Mutating a helical minibinder against YajL

The binder covers a patch of the protein deglycase YajL made of helices and neighbouring loops, where small hydrophobic side chains lie among charged and polar ones. All structures and effects on binding described here are computed, not measured.

Target sequence: MSARALVCLAPGTEETEAVTTIDLLVRGGISVTTASVASDGDLTITCSRGVKLLADAPLVEVADGEFDIIVLPGGLKGAECFRDSPLLVETVRQFHLSGRIVAAICAAAGTVLVPHELFPIANMTGFPGLKETIPEAQWQDKRMVWDPRFNLLTSQGPGTAMDFALKIIHLLAGKEKAAEVAAQVVLPPGIFDYRV

Starting binder: MSELEIKLHHRIAFILVKYLVKAILKLIKKLENGDTDGIEEDIEHAEDLLDTLAEYISAEEIEEMRKEFKVLKKQLRRLQQ

Folding the sequences together gives this model.
């Protein structure tokens, strides 16, 4: 059975982060379901720069499904929608409590995870311009932070979205699959160095 | 509220109840096994779920759930003694 990812989308989601993650996970053989976190269940999501995405389902329909990872893209307004959704917040907690992976990029860690105390001692990173939303003791100044104690993956922004997605593939499908996908996407030097 | 919004509201309540049941069963299992590890965190989680669920169900329903949970909390607190 291939790994399964739940990617959350909300009005104002950062489309570069969301679409890059979806694209690479599919290349990695991961089954992706996109969930709308709009309060009215609208599947059409207008992202932060005007791209319109059609989510597969409203979150309520898929939140209790069998997924290996939940992914929270950034975009400040999108992350605020996540923060303010009781179902989304509790779904993230369910992933954490069951030992499944929570992955958050850009604004998502500081906007969603920190206020709800979902990972109060985990190492994390986020968008550098929002560094103050993450406790100094938890902040790591790195493009990507994996904390295996709590199964938390965090990353900084659109420019780290490929790093983020490749790490998810590594965690769910193994190093060779991640290297295979990395070879397909013409990465800039120094971002990711997998050997066959 | 529109008919669609009422249906979504009811479905959210259902999922939150499902999560509450899981949290309660975890506590019941700890009670049965005499396991005191992490029960204060687990109690707090169940209470947070009850507080969230109160936004989605009637006051009468949530009060009944709180009364039942209060009984379980007393049993768990005796286990910690």
């Amino acid at each position: 059975m291939s790994a399964r990812a739940l990617v959350c989308l909300a009005p104002g989601t950062e489309e570069t982060e969301a679409v890059t993650t979806i694209d690479l996970l599919v290349r990695g053989g991961i089954s992706v379901t996109t969930a709308s976190v709009a309060s009215d269940g609208d599947l059409t999501i207008t992202c932060s720069r005007g791209v319109k995405l059609l989510a597969d389902a409203p979150l309520v329909e898929v939140a209790d499904g069998e997924f290996d990872i939940i992914v929270l893209p950034g975009g400040l307004k999108g992350a605020e929608c996540f923060r303010d959704s009781p179902l989304l917040v509790e779904t993230v907690r369910q992933f954490h409590l069951s030992g499944r992976i929570v992955a958050a990029i850009c604004a998502a860690a500081g906007t969603v995870l920190v206020p709800h105390e979902l990972f109060p001692i985990a190492n994390m990173t986020g968008f550098p311009g929002l560094k103050e939303t993450i406790p100094e003791a938890q902040w790591q100044d790195k493009r990507m932070v994996w904390d295996p104690r709590f199964n938390l993956l965090t990353s900084q922004g659109p420019g780290t979205a490929m790093d983020f997605a490749l790490k998810i593939i590594h965690l769910l499908a193994g190093k060779e699959k991640a290297a295979e996908v990395a070879a397909q996407v013409v990465l800039p030097p120094g971002i990711f160095d997998y050997r066959v | 509220m529109s008919e669609l919004e009422i249906k979504l509201h009811h479905r959210i309540a259902f999922i939150l109840v499902k999560y509450l049941v899981k949290a309660i069963l975890k506590l019941i299992k700890k009670l049965e096994n005499g396991d005191t590890d992490g029960i204060e965190e687990d109690i707090e989680h169940a209470e947070d779920l009850l507080d969230t669920l109160a936004e989605y169900i009637s006051a009468e329903e949530i009060e009944e759930m709180r009364k039942e949970f209060k009984v379980l909390k007393k049993q768990l607190r005796r286990l910690q003694q």

The binder's first helix lies across the target's Asp40, Val60, Glu61, Asp64, Leu87, Glu90 and Gln94, and its second meets Glu90, Arg93 and Leu97. Each trial mutates the running best, initially the starting binder, and is compared with it.

Trial 1. Leu8His with Lys18Gln, both in the first helix, greatly reduces predicted binding. Leu8 rests against the target's Asp40, and Lys18 forms a salt bridge with its Asp64, which neutral glutamine cannot do. The variant has no reliable pose, and the mutations' effects cannot be separated.

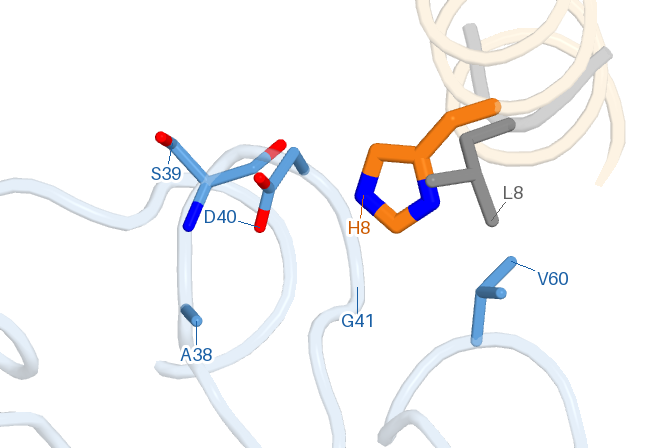
Leu8His near the target's Asp40, Gly41 and Val60, with the old side chain gray, the new one orange and target residues blue. Dashes in these pictures mark polar contacts in a single prediction; some don't hold up in repeat predictions, and the text doesn't count them.

Trial 2. With Leu49Phe in the second helix, predicted binding is reduced. Leucine touches the target's Glu90, and the ring also reaches Arg93 and Leu97. The binder's Tyr19 and Asp48 gain contacts too, but its His45 loses a hydrogen bond to Glu90, suggesting that the extra bulk disturbs a neighbour.

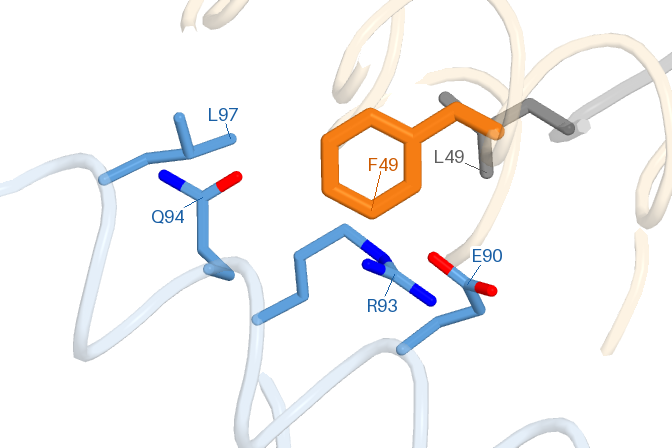
Leu49Phe beside the target's Glu90, Arg93, Gln94 and Leu97.

Trial 3. Lys18Glu alone sharply reduces predicted binding. It replaces the positive partner of the target's Asp64 with a negative charge, and no dependable pose emerges. Repulsion in place of a salt bridge is the likely cause.

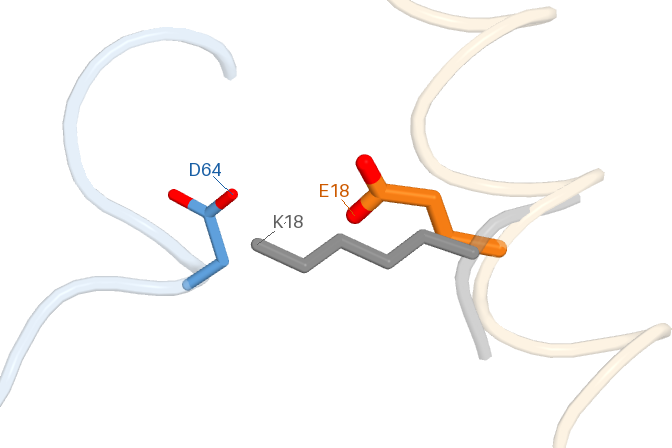
Lys18Glu and the target's Asp64.

Trial 4. Tyr19Val and Thr52Val together bring a large reduction in predicted binding. Tyr19, in the first helix, lies against the target's Glu90 and Gln94, while Thr52, in the second, only grazes Pro86. Valine may be too short to replace the ring, but with an uncertain pose and a second mutation this is conjecture.

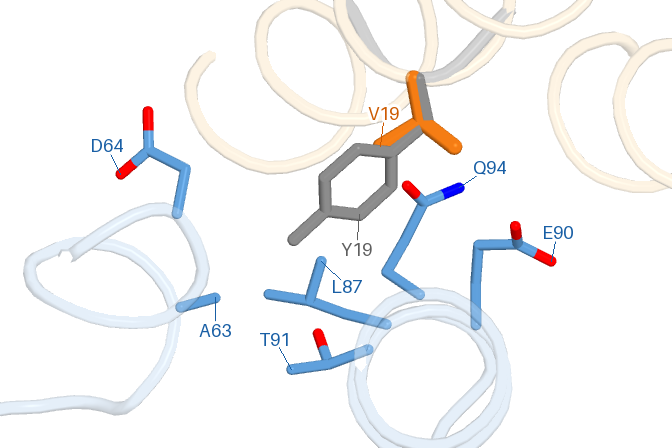
Tyr19Val laid onto the earlier design's pose, near the target's Ala63, Asp64, Glu90 and Gln94.

Trial 5. Tyr19Phe improves predicted binding. The ring keeps its contacts with the target's Glu90 and Gln94 and adds Ala63 and Asp64. Removing the hydroxyl probably lets it settle closer without burying a polar group. This variant becomes the running best.

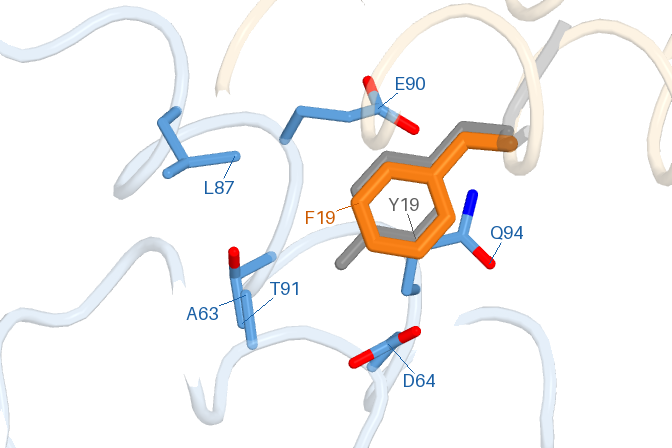
Tyr19Phe among the target's Ala63, Asp64, Leu87, Glu90, Thr91 and Gln94.

Trial 6. Met65Phe leaves predicted binding essentially unchanged. The position is in the third helix, and neither side chain makes lasting contact with the target. The running best keeps methionine.

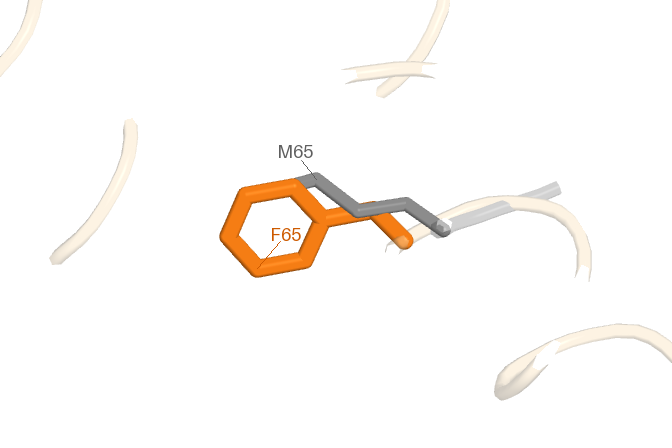
Met65Phe, with no target residue close enough to draw.

Trial 7. Combining Ile15Val, Leu25Phe and His45Ile reduces predicted binding. In the first helix, Val15 adds the target's Val60 to the existing Leu87 contact, while position 25 stays off the interface. In the second, Ile45 keeps Leu97 but loses Arg93 and histidine's hydrogen bond to Glu90. The binder's Thr52 gains a hydrogen bond to Glu90, and its Lys22 loses one to Gln94. This trial alone cannot assign the loss.

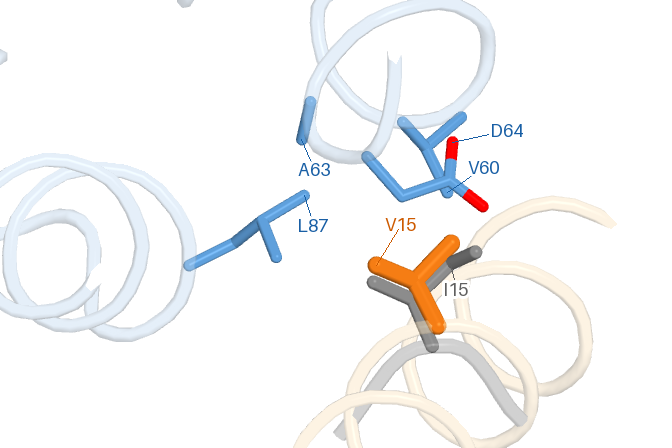
Ile15Val near the target's Val60, Ala63, Asp64 and Leu87.

Trial 8. Under Phe19Met, His45Tyr and Tyr56Met, predicted binding is much reduced. These replace the ring spanning the target's Ala63 to Gln94, the histidine bonded to Glu90, and a second-helix tyrosine that brushes Pro86. The model cannot place the variant reliably, so its new contacts are unknown.

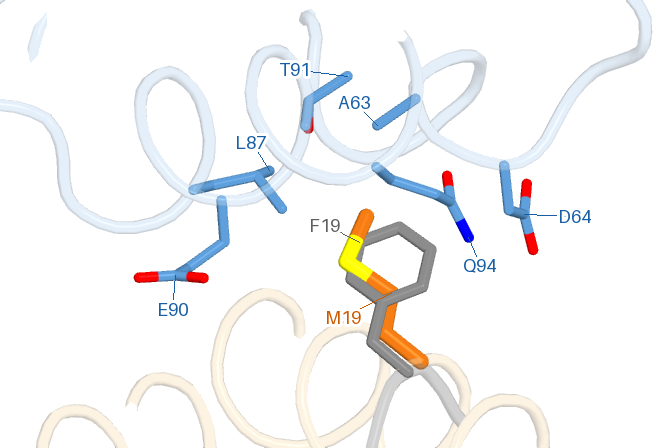
Phe19Met with the target's Ala63, Asp64, Glu90 and Gln94.

Trial 9. His45Ile by itself reduces predicted binding. Isoleucine again touches only the target's Leu97, giving up Arg93 and the hydrogen bond to Glu90. This partly polar site seems to favor a side chain that can hydrogen bond, and the mutation could account for the result of trial 7.

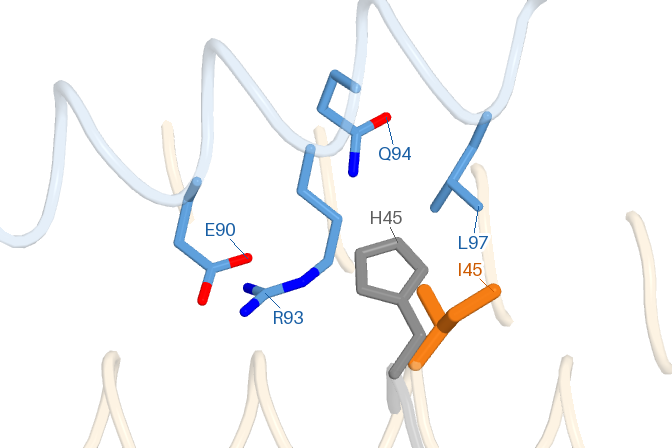
His45Ile beside the target's Glu90, Arg93, Gln94 and Leu97.

Trial 10. Leu8Met, Phe19Met and His45Tyr reduce predicted binding substantially. Met8 keeps the target's Asp40 and Val60 and adds Gly41. Met19 retains Ala63 but trades Asp64, Glu90 and Gln94 for Leu87 and Thr91. Tyr45 hydrogen bonds to the Glu90 backbone and lies against Arg93, Gln94 and Leu97. As in trial 7, the binder's Thr52 gains a hydrogen bond and its Lys22 loses one. Suspicion falls on the mutations shared with trial 8, though neither is isolated.

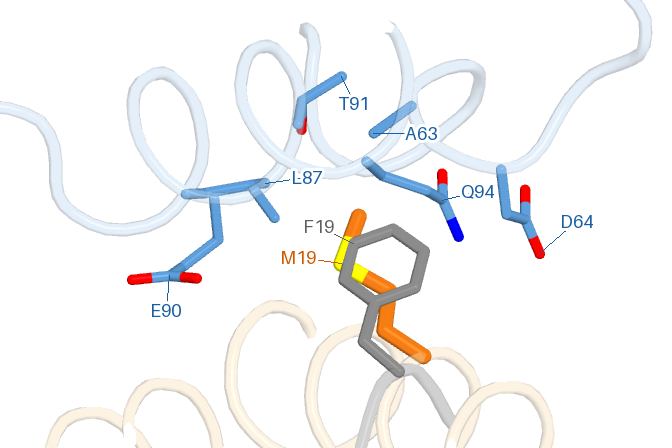
Phe19Met among the target's Ala63, Leu87, Glu90, Thr91 and Gln94.

Trial 11. Ile15Phe causes a steep reduction in predicted binding. The ring keeps the target's Leu87 and reaches Val60 and Asp64, but the binder's Phe19 loses Ala63 and Asp64, and its Leu16 loses Glu90. A large side chain here apparently crowds its neighbours out of place.

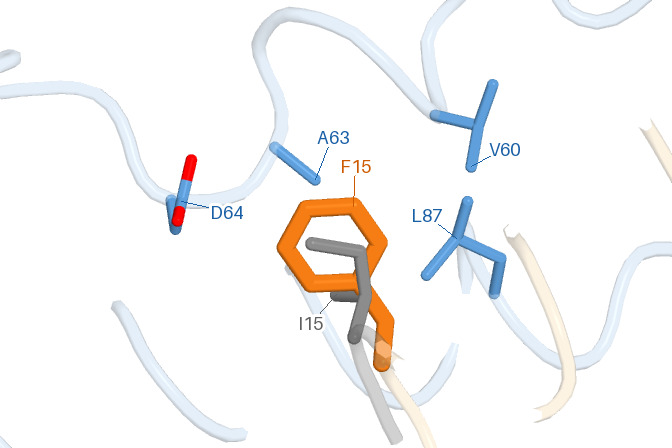
Ile15Phe near the target's Val60, Ala63, Asp64 and Leu87.

Trial 12. Predicted binding is reduced by Arg11Glu, Phe19Asn and Glu55Leu together. The binder adopts a different pose. Position 11, in the first helix, leaves the target's Val60 for a salt bridge with Arg93, and Asn19 abandons the ring's site to hydrogen bond with the Arg149 backbone. Position 55, in the second helix, loses its faint contact with Pro86. Reversing a charge and removing the ring plausibly undermine the original fit.

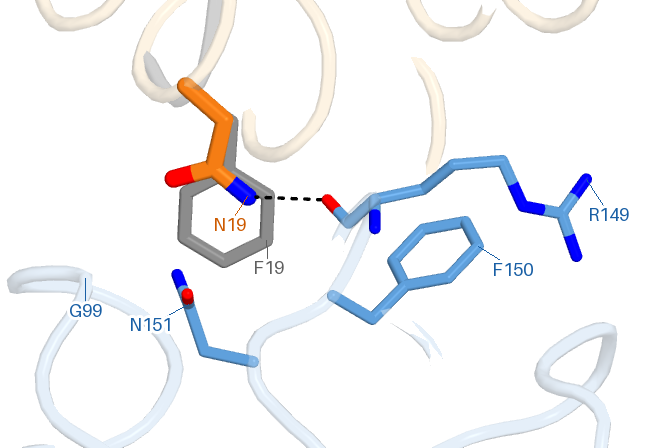
Phe19Asn, with the old binder laid onto the new pose, near the target's Gly99, Arg149, Phe150 and Asn151.

Trial 13. Lys18Leu paired with Glu55Ala reduces predicted binding. Leucine only skims the target's Asp64, and Ala55 no longer reaches Pro86. Since Glu55 had little contact to lose, the missing salt bridge is the likelier cause.

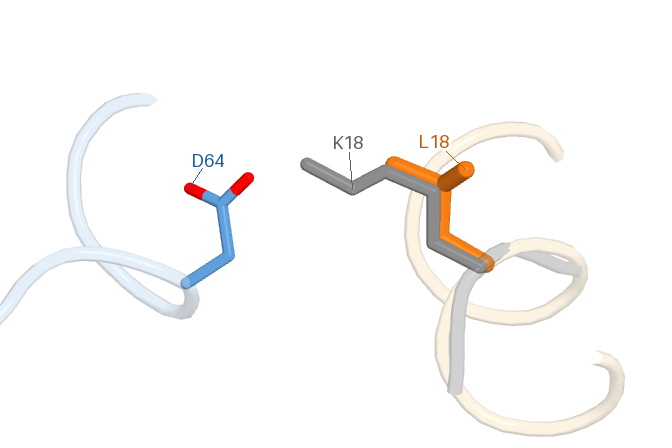
Lys18Leu and the target's Asp64.

Trial 14. Ile12Phe with Lys18Ala leaves predicted binding heavily reduced. Ile12, in the first helix, sits against the target's Val60 and Leu87, where a ring may not fit, and alanine cannot pair with Asp64. No trustworthy pose results, and either mutation could be responsible.

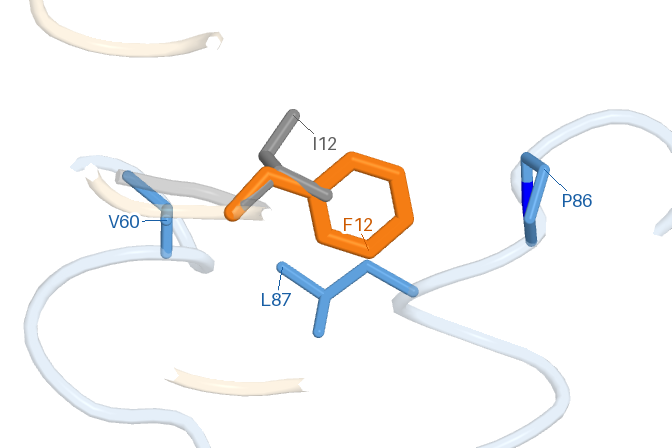
Ile12Phe near the target's Val60, Pro86 and Leu87.

Trial 15. Ile15Val, Phe19Leu and Leu49Ala greatly reduce predicted binding. They shrink, respectively, the side chains covering the target's Leu87, the area from Ala63 to Gln94, and Glu90. The pose becomes uncertain, perhaps because too much packing is removed at once.

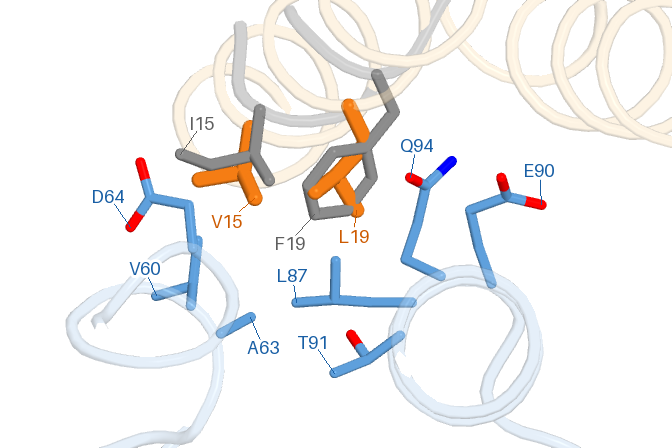
Phe19Leu and Ile15Val near the target's Val60, Ala63, Leu87, Glu90 and Gln94.

Trial 16. With Glu41Arg and Asp48Ile in the second helix, predicted binding is improved. Neither original residue holds a steady contact with the target. Ile48 now leans on its Arg93, whose long stem offers a nonpolar surface, and Arg41 just reaches its Leu97. Removing negative charge near the target's Glu90 may also help, though the credit cannot be divided. Both mutations enter the running best.

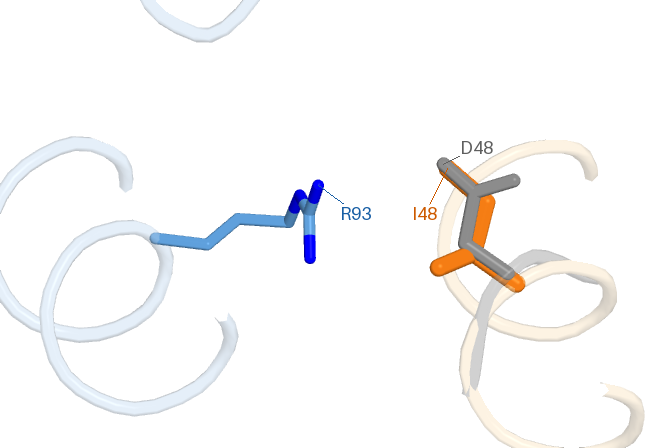
Asp48Ile and the target's Arg93.

Trial 17. Leu8Met, Ile15Val and His45Asn together improve predicted binding. Met8 keeps the target's Val60 but leaves Asp40, and Val15 touches both Val60 and Leu87. Asn45 keeps Leu97, gives up Arg93, and hydrogen bonds to Gln94 instead of Glu90. The binder's Phe19 gains Thr91 and its Thr52 gains Glu90, while its Arg11 loses packing against Glu61 and its Lys22 loses the bond to Gln94. Met8 and Val15 also appeared in weaker variants, so their company may matter, and no single mutation can be credited. All are carried forward.

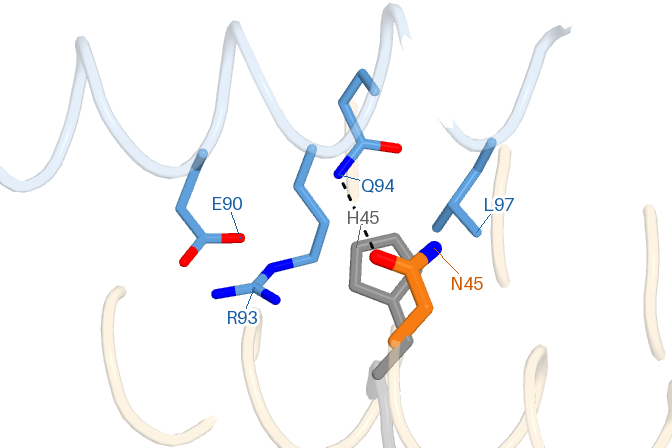
His45Asn beside the target's Glu90, Arg93, Gln94 and Leu97.

Trial 18. Tyr56Lys strongly reduces predicted binding. Both side chains make only glancing contact with the target's Pro86, so the contacts do not explain the loss. Tyrosine stays.

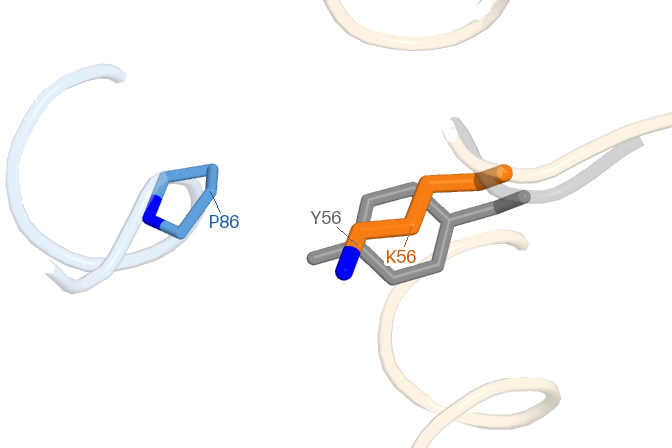
Tyr56Lys and the target's Pro86.

The best design overall is that of trial 17, carrying Leu8Met, Ile15Val, Tyr19Phe, Glu41Arg, His45Asn and Asp48Ile. Its predicted binding is greatly improved over the start, and its interface is modelled with confidence.

Final binder: MSELEIKMHHRIAFVLVKFLVKAILKLIKKLENGDTDGIERDIENAEILLDTLAEYISAEEIEEMRKEFKVLKKQLRRLQQ

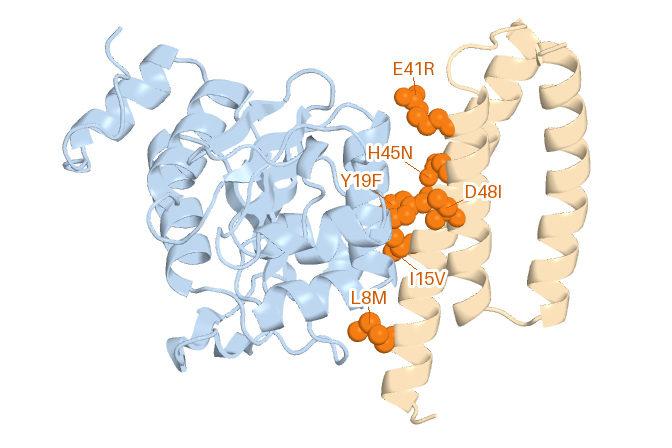
The final complex, with the target pale blue, the binder pale orange and side chains that differ from the start as orange spheres.

On the binder's first helix, the predictions favor aliphatic side chains at positions 8, 12 and 15 over the target's Val60 and Leu87, flanked by positive charges: Arg11 pairs with the target's Glu61, and Lys18 with its Asp64. Phenylalanine is the favored residue at 19, spanning the target's Ala63, Asp64, Glu90, Thr91 and Gln94. On the second helix, they favor a compact hydrogen-bonding residue at 45 and, as a pair, Arg41 and Ile48 against the target's Leu97 and Arg93. The binder's Leu16, Leu49 and Thr52 complete the cover over Glu90.

The predictions argue against phenylalanine at 15 or 49, glutamate at 18, isoleucine at 45 and lysine at 56. Every variant lacking Lys18 or a ring at 19 also fares worse, though most carry other mutations. Extra bulk that reaches more of this target is best avoided when it costs neighbouring side chains their contacts.